# Fitting a nanobody to a PCP reductase family protein

An exposed patch of phenylalanine, proline and glycine offers a binder few polar handles. Its nonpolar surface must be matched by shape, without leaving nearby backbone groups and charges buried and unpaired. This site, on a PCP reductase family protein from an Omnitrophica bacterium, posed that problem.

Target sequence: MTDSPKVNADFPWDSDAAAKFQEMLRRMPVFARPMAERPVARKAEQLAVAGGQSAVSVRYLIDAFFEVTPFGFHGPMMTDMEAVGLDYRSFGHPRDYTRG

Starting nanobody: DVQLVESGGGLVQPGGSLRLSCAYSGSISSYTVMDWYRQAPGKERELVAGIWRYEDEYADSTNYADSVKGRFTISRDSAKNTVYLQMNSLKPEDTAVYYCNAAAYGADGFYRYWGQGTQVTVSS

Predicted complex (target, then binder):
Amino acid sequence: MTDSPKVNADFPWDSDAAAKFQEMLRRMPVFARPMAERPVARKAEQLAVAGGQSAVSVRYLIDAFFEVTPFGFHGPMMTDMEAVGLDYRSFGHPRDYTRG
Amino acid sequence: DVQLVESGGGLVQPGGSLRLSCAYSGSISSYTVMDWYRQAPGKERELVAGIWRYEDEYADSTNYADSVKGRFTISRDSAKNTVYLQMNSLKPEDTAVYYCNAAAYGADGFYRYWGQGTQVTVSS
């Protein structure tokens, strides 16, 4: 059979970070979810690794969303975060995103 | 391509009101965030208000910058392809060029479109 390239093992996620990520995606249109899901997940894992962590916590999920999400969607993103209980303000992200 | 045309700006005294309109034309994807931004002289462009509709919902969702919350109201008339910004209790610090913006996730990417702006001047 094919000797495929090594697939990276799934990087672990805190259960609450994983659950809130899925809640965020569910609020997006179905056709748009793949354009967010992989890039946000990859960024969150990259940030967690860079921070010396062995799993993705809520902090890194939030930071990844802010980094990956196109600026024109920061309004809905922040509104969704508030709705699902992602407290982005406690991690240094202001509500008034004027530095875009 | 999408074209956006703002109108309704002008000169108004503090405490006054204005309603801005953003007429849009062209092909808009099924999920679009319509925003108002503003840019005062010497400052960066800042988000003022946004309006969008989640898939499977019939009602619009909105958000506002803290500096305008309670004074400005964004709304949409989809039949007229127009987004509005009702600005009440205007202050000199609201003086800026106001821009309409459309941001959309399409099936194959992300798109963003800007209008040319309309001037709002709040002065006694």

All structures and binding effects described here came from computational prediction, not from experiment. A script chose the mutations, and each variant was built on and compared with the best design so far. Residues are numbered sequentially along each chain, and mutated residues always belong to the nanobody.

## Step 1

Y31M and F110M replaced two rings that rested on target F73, with Y31 also touching P29 and F110 touching P70. The variant was a poorer predicted binder. It could not be placed reliably, perhaps because flexible methionines matched this surface less well than flat rings.

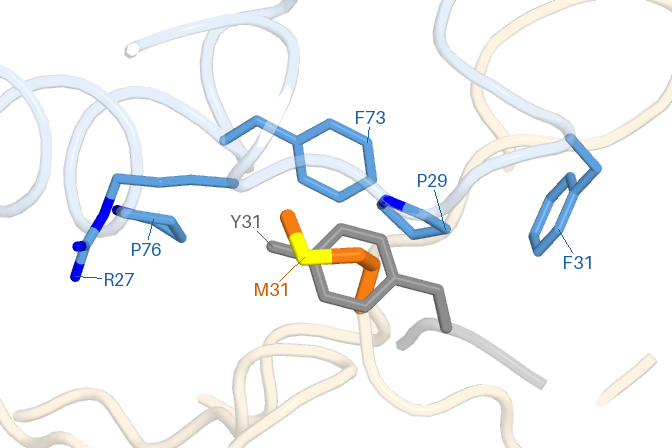
Y31M near target P29 and F73, with the old side chain gray, the new one orange and the target blue. These views use one predicted model apiece and draw its polar contacts as dashes; the discussion ignores those that don't recur across predictions.

## Step 2

E55D, A104Y and Y105N came together. E55 had grazed target P29 and V30, A104 had grazed F73, and Y105 had covered A32, M35 and F73. A poorer predicted binder resulted, with an uncertain pose. Lost nonpolar cover at 105 or crowding at 104 may have been responsible.

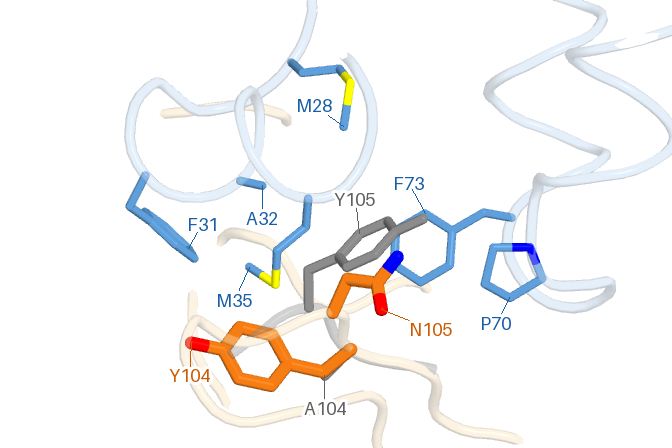
Y105N and A104Y, overlaid on the earlier pose, near target M35 and F73.

## Step 3

Y54R replaced a CDR2 tyrosine that lay against target D80 and hydrogen-bonded to it, while A104V enlarged a residue that only brushed F73. This was a better predicted binder, and both mutations were kept. R54 formed a salt bridge with target D80 and a hydrogen bond to the R27 backbone, whereas V104 still made little contact. The new polar pairings could explain the gain, although neither mutation was tested alone.

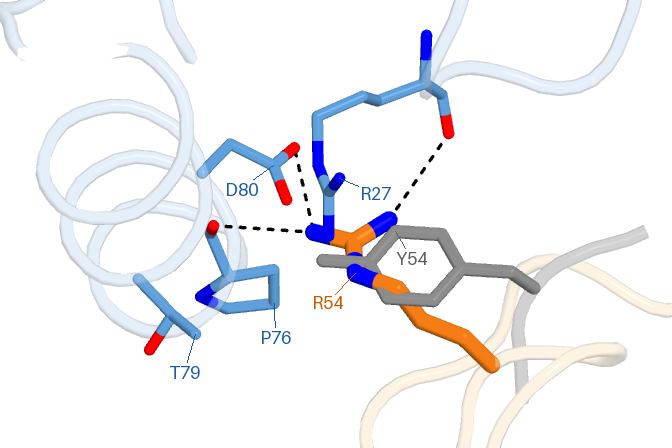
Y54R beside target R27 and D80.

## Step 4

Y31M removed the ring now lying on target P29, A32 and F73, and F110V removed the one on P70 and F73. The pair gave a much poorer predicted binder. No dependable pose emerged, again suggesting a need for aromatic cover around F73.

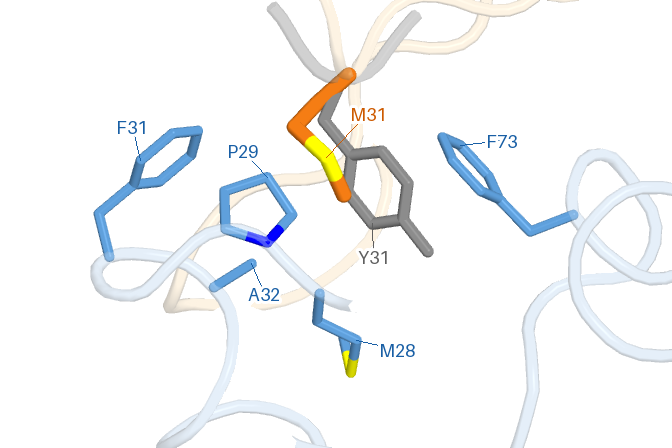
Y31M, overlaid on the earlier pose, near target P29, A32 and F73.

## Step 5

S30G altered a serine that skimmed target F31, and V33L lengthened a valine seated on F73 and P76. The variant was a far poorer predicted binder, with no clear placement. Leucine may have fitted badly, or glycine may have loosened CDR1.

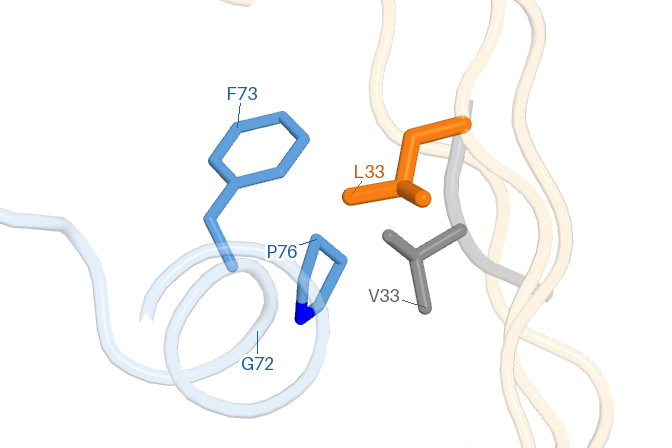
V33L beside target G72, F73 and P76.

## Step 6

R54Y exchanged the arginine linking target R27 and D80, while F110L replaced the ring on P70 and F73. The result was a much poorer predicted binder whose contacts were unresolved. Since tyrosine had served at 54 in the starting design, suspicion fell partly on leucine.

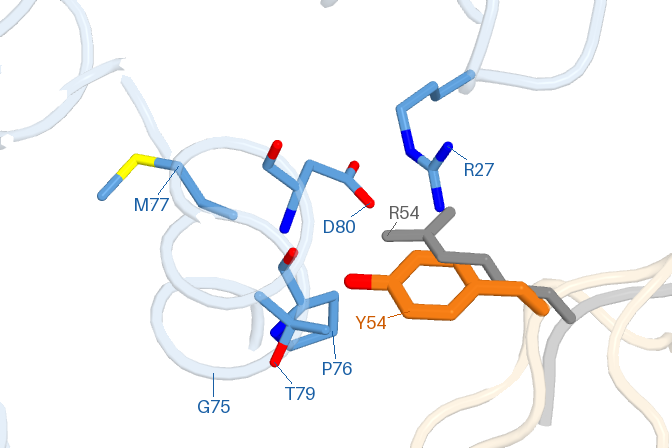
R54Y, overlaid on the earlier pose, near target R27 and D80.

## Step 7

R54N shortened the partner of target R27 and D80, and F110D put a carboxylate where a ring had met P70 and F73. This made a far poorer predicted binder, without a reliable pose. Burying a charge against that nonpolar pair would probably be costly.

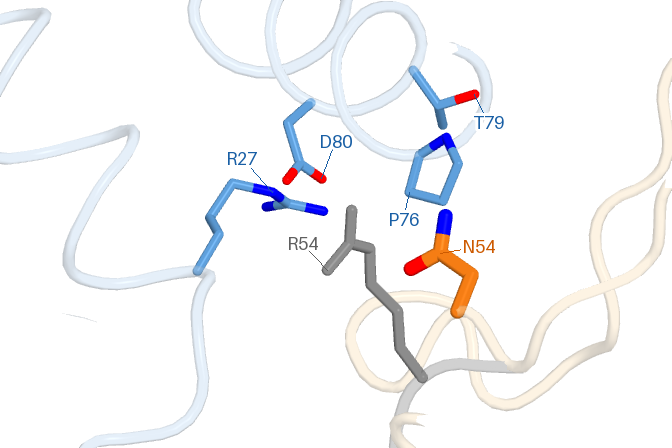
R54N, overlaid on the earlier pose, near target R27 and D80.

## Step 8

Y31S, D35S and A103L were combined. Y31 had covered target P29, A32 and F73, D35 had grazed G72, and A103 had sat against G72 and F73. The variant was a much poorer predicted binder of uncertain orientation. Serine may have left a gap, and leucine may have crowded a close approach.

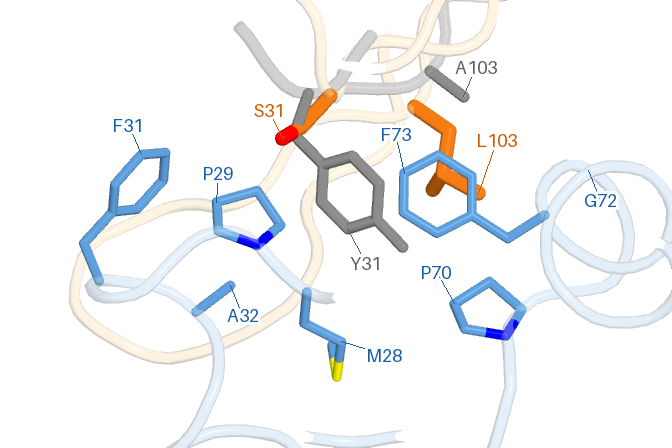
Y31S and A103L near target P29, G72 and F73.

## Step 9

W52I replaced the indole lying across target G75 and P76, and G106L added bulk at the edge of F31 and M35. A far poorer predicted binder followed, with no settled pose. Branched isoleucine probably could not reproduce tryptophan's broad face, though leucine may also have disturbed CDR3.

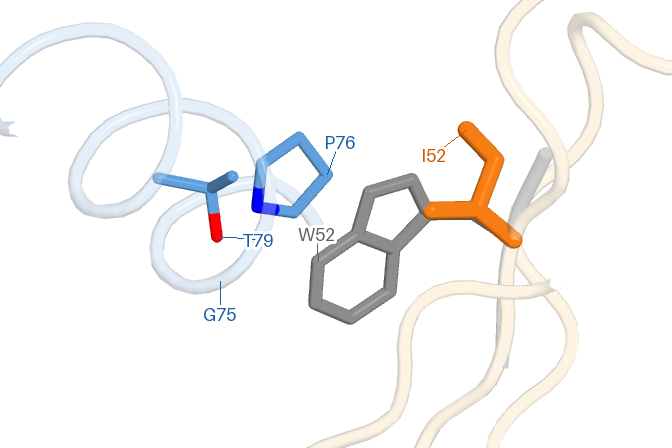
W52I, overlaid on the earlier pose, near target G75 and P76.

## Step 10

S30F, Y31F and Y105I came next. S30 had skimmed target F31, Y31 had touched P29, A32 and F73, and Y105 had covered A32, M35, P70 and F73. The variant was a comparable predicted binder and was not kept. F30 met target F31, the nanobody's new F31 touched P29, F73 and P76, and I105 contacted target F31, A32 and F73. Both tyrosine hydroxyls seemed dispensable, although the added ring could have masked a loss.

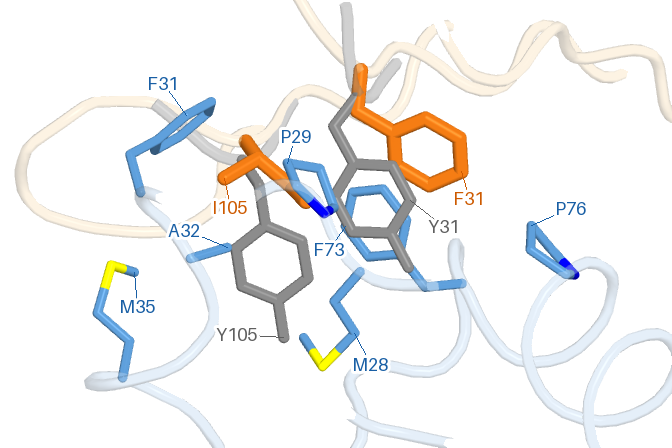
Y105I and Y31F near target P29, F31, A32 and F73.

## Step 11

Y105S shrank the side chain spanning target A32, M35, P70 and F73, while D108E changed one with no lasting contact. This was a much poorer predicted binder and could not be positioned with confidence. Lost nonpolar bulk at 105 was the likelier cause.

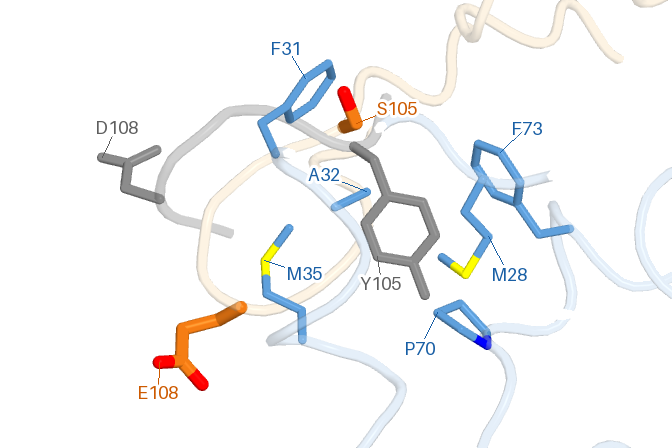
Y105S and D108E, overlaid on the earlier pose, with target M35, P70 and F73.

## Step 12

V33P replaced the valine on target F73 and P76, and R54Y replaced the arginine bonded to R27 and D80. Together they made a far poorer predicted binder with an unresolved interface. Proline, which restricts the backbone and lacks an amide hydrogen, may have distorted CDR1.

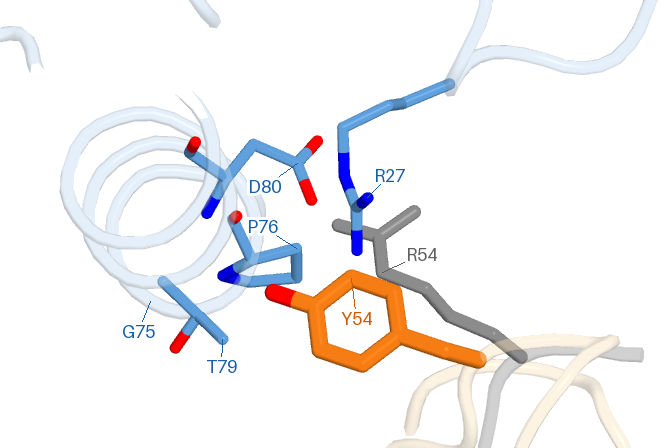
R54Y, overlaid on the earlier pose, near target R27, P76 and D80.

## Step 13

Y105F took the hydroxyl from the ring on target A32, M35, P70 and F73, and G106R replaced a glycine grazing F31 and M35. As a predicted binder the variant was about equal, and it was set aside. F105 contacted target F31, M35, P70 and F73, while R106 stayed peripheral. Nonpolar contact at 105 apparently sufficed here.

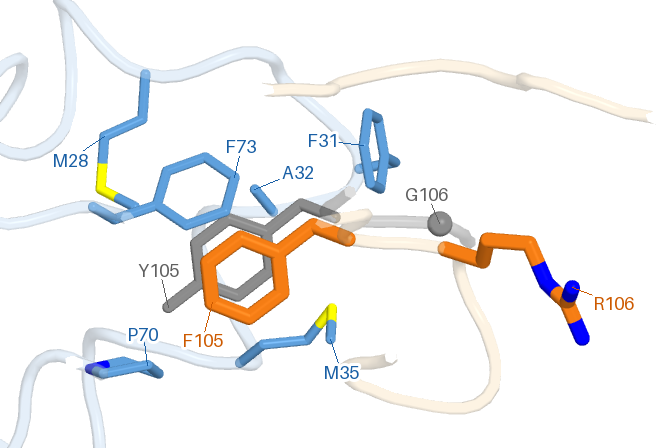
Y105F and G106R near target F31, M35 and F73.

## Step 14

W52N, R54Y and F110L altered three contacts: W52 with target G75 and P76, R54 with R27 and D80, and F110 with P70 and F73. The outcome was a much poorer predicted binder, lacking a credible pose. Losing the rings at both 52 and 110 probably removed too much packing surface.

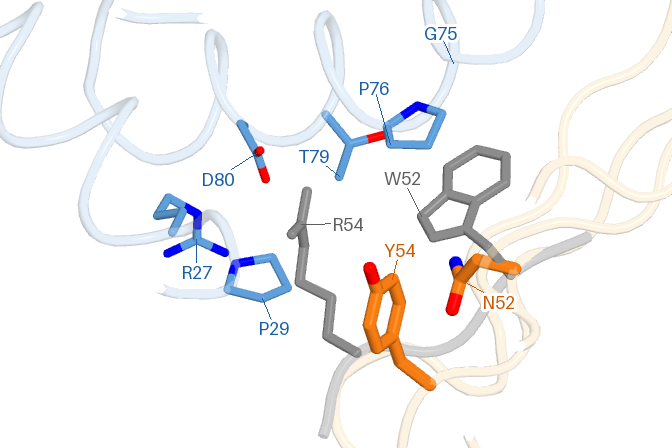
R54Y and W52N, overlaid on the earlier pose, near target G75, P76 and D80.

## Step 15

R54D reversed the charge that paired with target D80, and Y105Q replaced the ring on A32, M35, P70 and F73. The variant was a far poorer predicted binder. Its placement was uncertain, but repulsion from D80 and a polar amide on the nonpolar patch were both plausible causes.

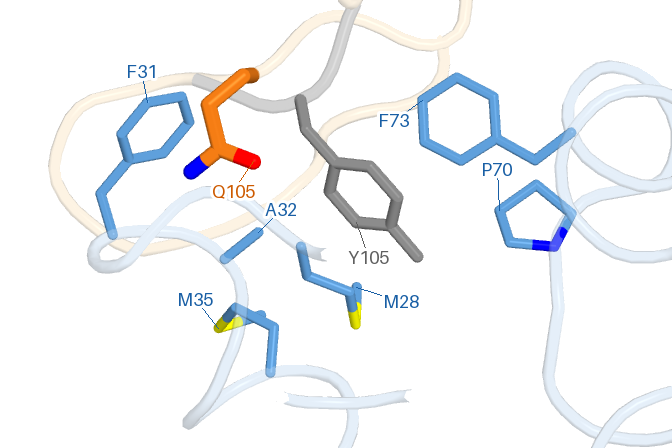
Y105Q near target M35, P70 and F73.

## Step 16

R54Y changed the partner of target R27 and D80, while Y105F trimmed the residue on A32, M35, P70 and F73. This yielded a poorer predicted binder with no firm pose. Because F105 had been tolerated in step 13, losing arginine may have mattered in this background.

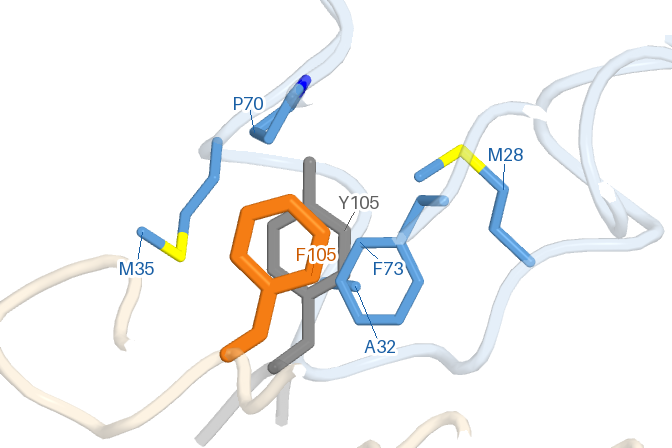
Y105F beside target A32, M35, P70 and F73.

## Step 17

G106A added a methyl group where glycine grazed target F31 and M35, and R112D reversed the charge of a residue brushing G72. The variant was a better predicted binder and succeeded the step 3 design as the best design so far. A106 remained marginal and D112 made no steady contact, so the contacts did not explain the gain.

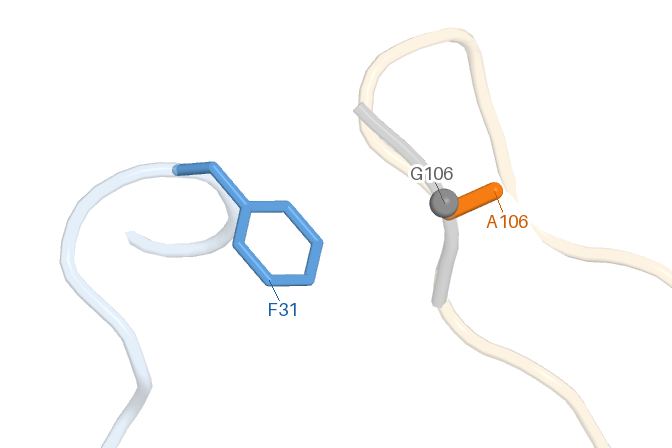
G106A near target F31.

## Step 18

D35N, R54Y and V104S were made together. D35 had only brushed target G72, R54 had bonded to R27 and D80, and V104 had grazed F73. A better predicted binder emerged, and all three mutations were carried forward.

N35 hydrogen-bonded to the target G72 backbone, Y54 regained its packing and hydrogen bond with D80, and S104 stayed marginal. Elsewhere in the nanobody, Y37 gained a hydrogen bond to the G72 backbone, Y31 reached target F31, and N63 met target G75. Unlike a carboxylate, an amide can donate a hydrogen bond to a backbone carbonyl. That made D35N an attractive explanation, though it was never isolated.

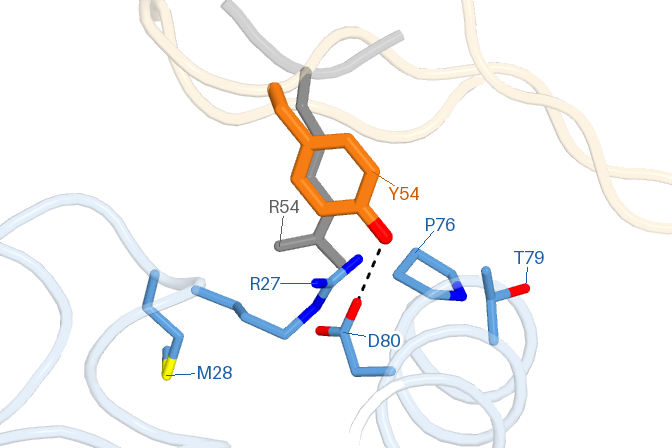
R54Y beside target R27, T79 and D80.

## Step 19

Y31R replaced the ring on target P29, F31, A32 and F73, and F110W enlarged the one on P70 and F73. The variant was a much poorer predicted binder and was discarded. W110 added contacts with target M28, A36, V68 and T69, but R31 retained only target F31. Nanobody Y37, N63 and D66 lost their hydrogen bonds to target G72, R95 and D96, respectively. Wider local contact apparently came with a shift that spoiled the fit elsewhere.

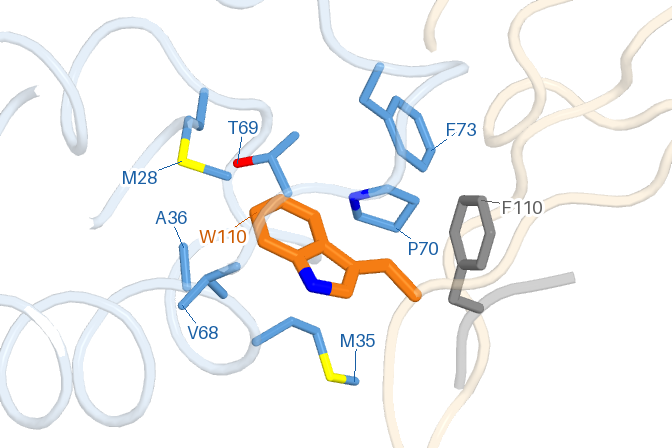
F110W among target M28, A36, V68, T69, P70 and F73.

## The resulting design

The step 18 design was the best overall and a much better predicted binder than the start, with a confidently modelled interface. Its net mutations were D35N, A104S, G106A and R112D.

Final nanobody: DVQLVESGGGLVQPGGSLRLSCAYSGSISSYTVMNWYRQAPGKERELVAGIWRYEDEYADSTNYADSVKGRFTISRDSAKNTVYLQMNSLKPEDTAVYYCNAASYAADGFYDYWGQGTQVTVSS

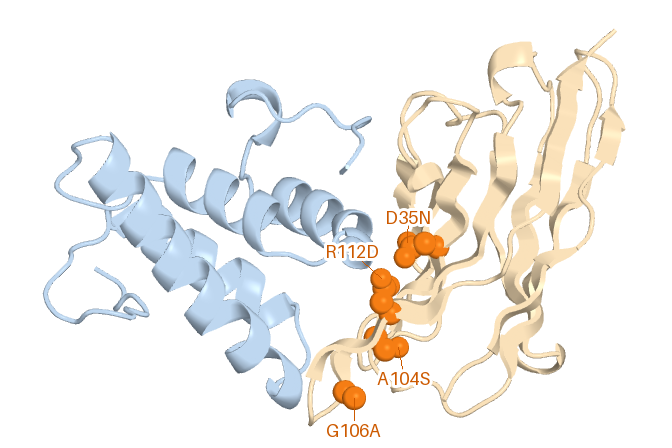
The final complex, with the target pale blue, the nanobody pale orange and side chains that differ from the start as orange spheres.

## What the target asked of a binder

The predictions favored a nonpolar enclosure around target F73, built from nanobody Y31, V33, A103, Y105 and F110, with W52 lying across target G75 and P76. They pointed to an aromatic ring at 31, a sizeable hydrophobic residue at 105, phenylalanine at 110 and compact side chains at 33 and 103. Because mutations always came in groups, these preferences remain inferences.

Around that core, the favored arrangement had nanobody N35 and Y37 bonding to the target G72 backbone. Position 54 supplied a long hydrogen-bond donor for target D80, either tyrosine or arginine depending on the accompanying residues. The predictions argued against small polar or charged replacements for the rings, extra bulk at 33, 103 or 110, proline at 33, and an acid facing target D80.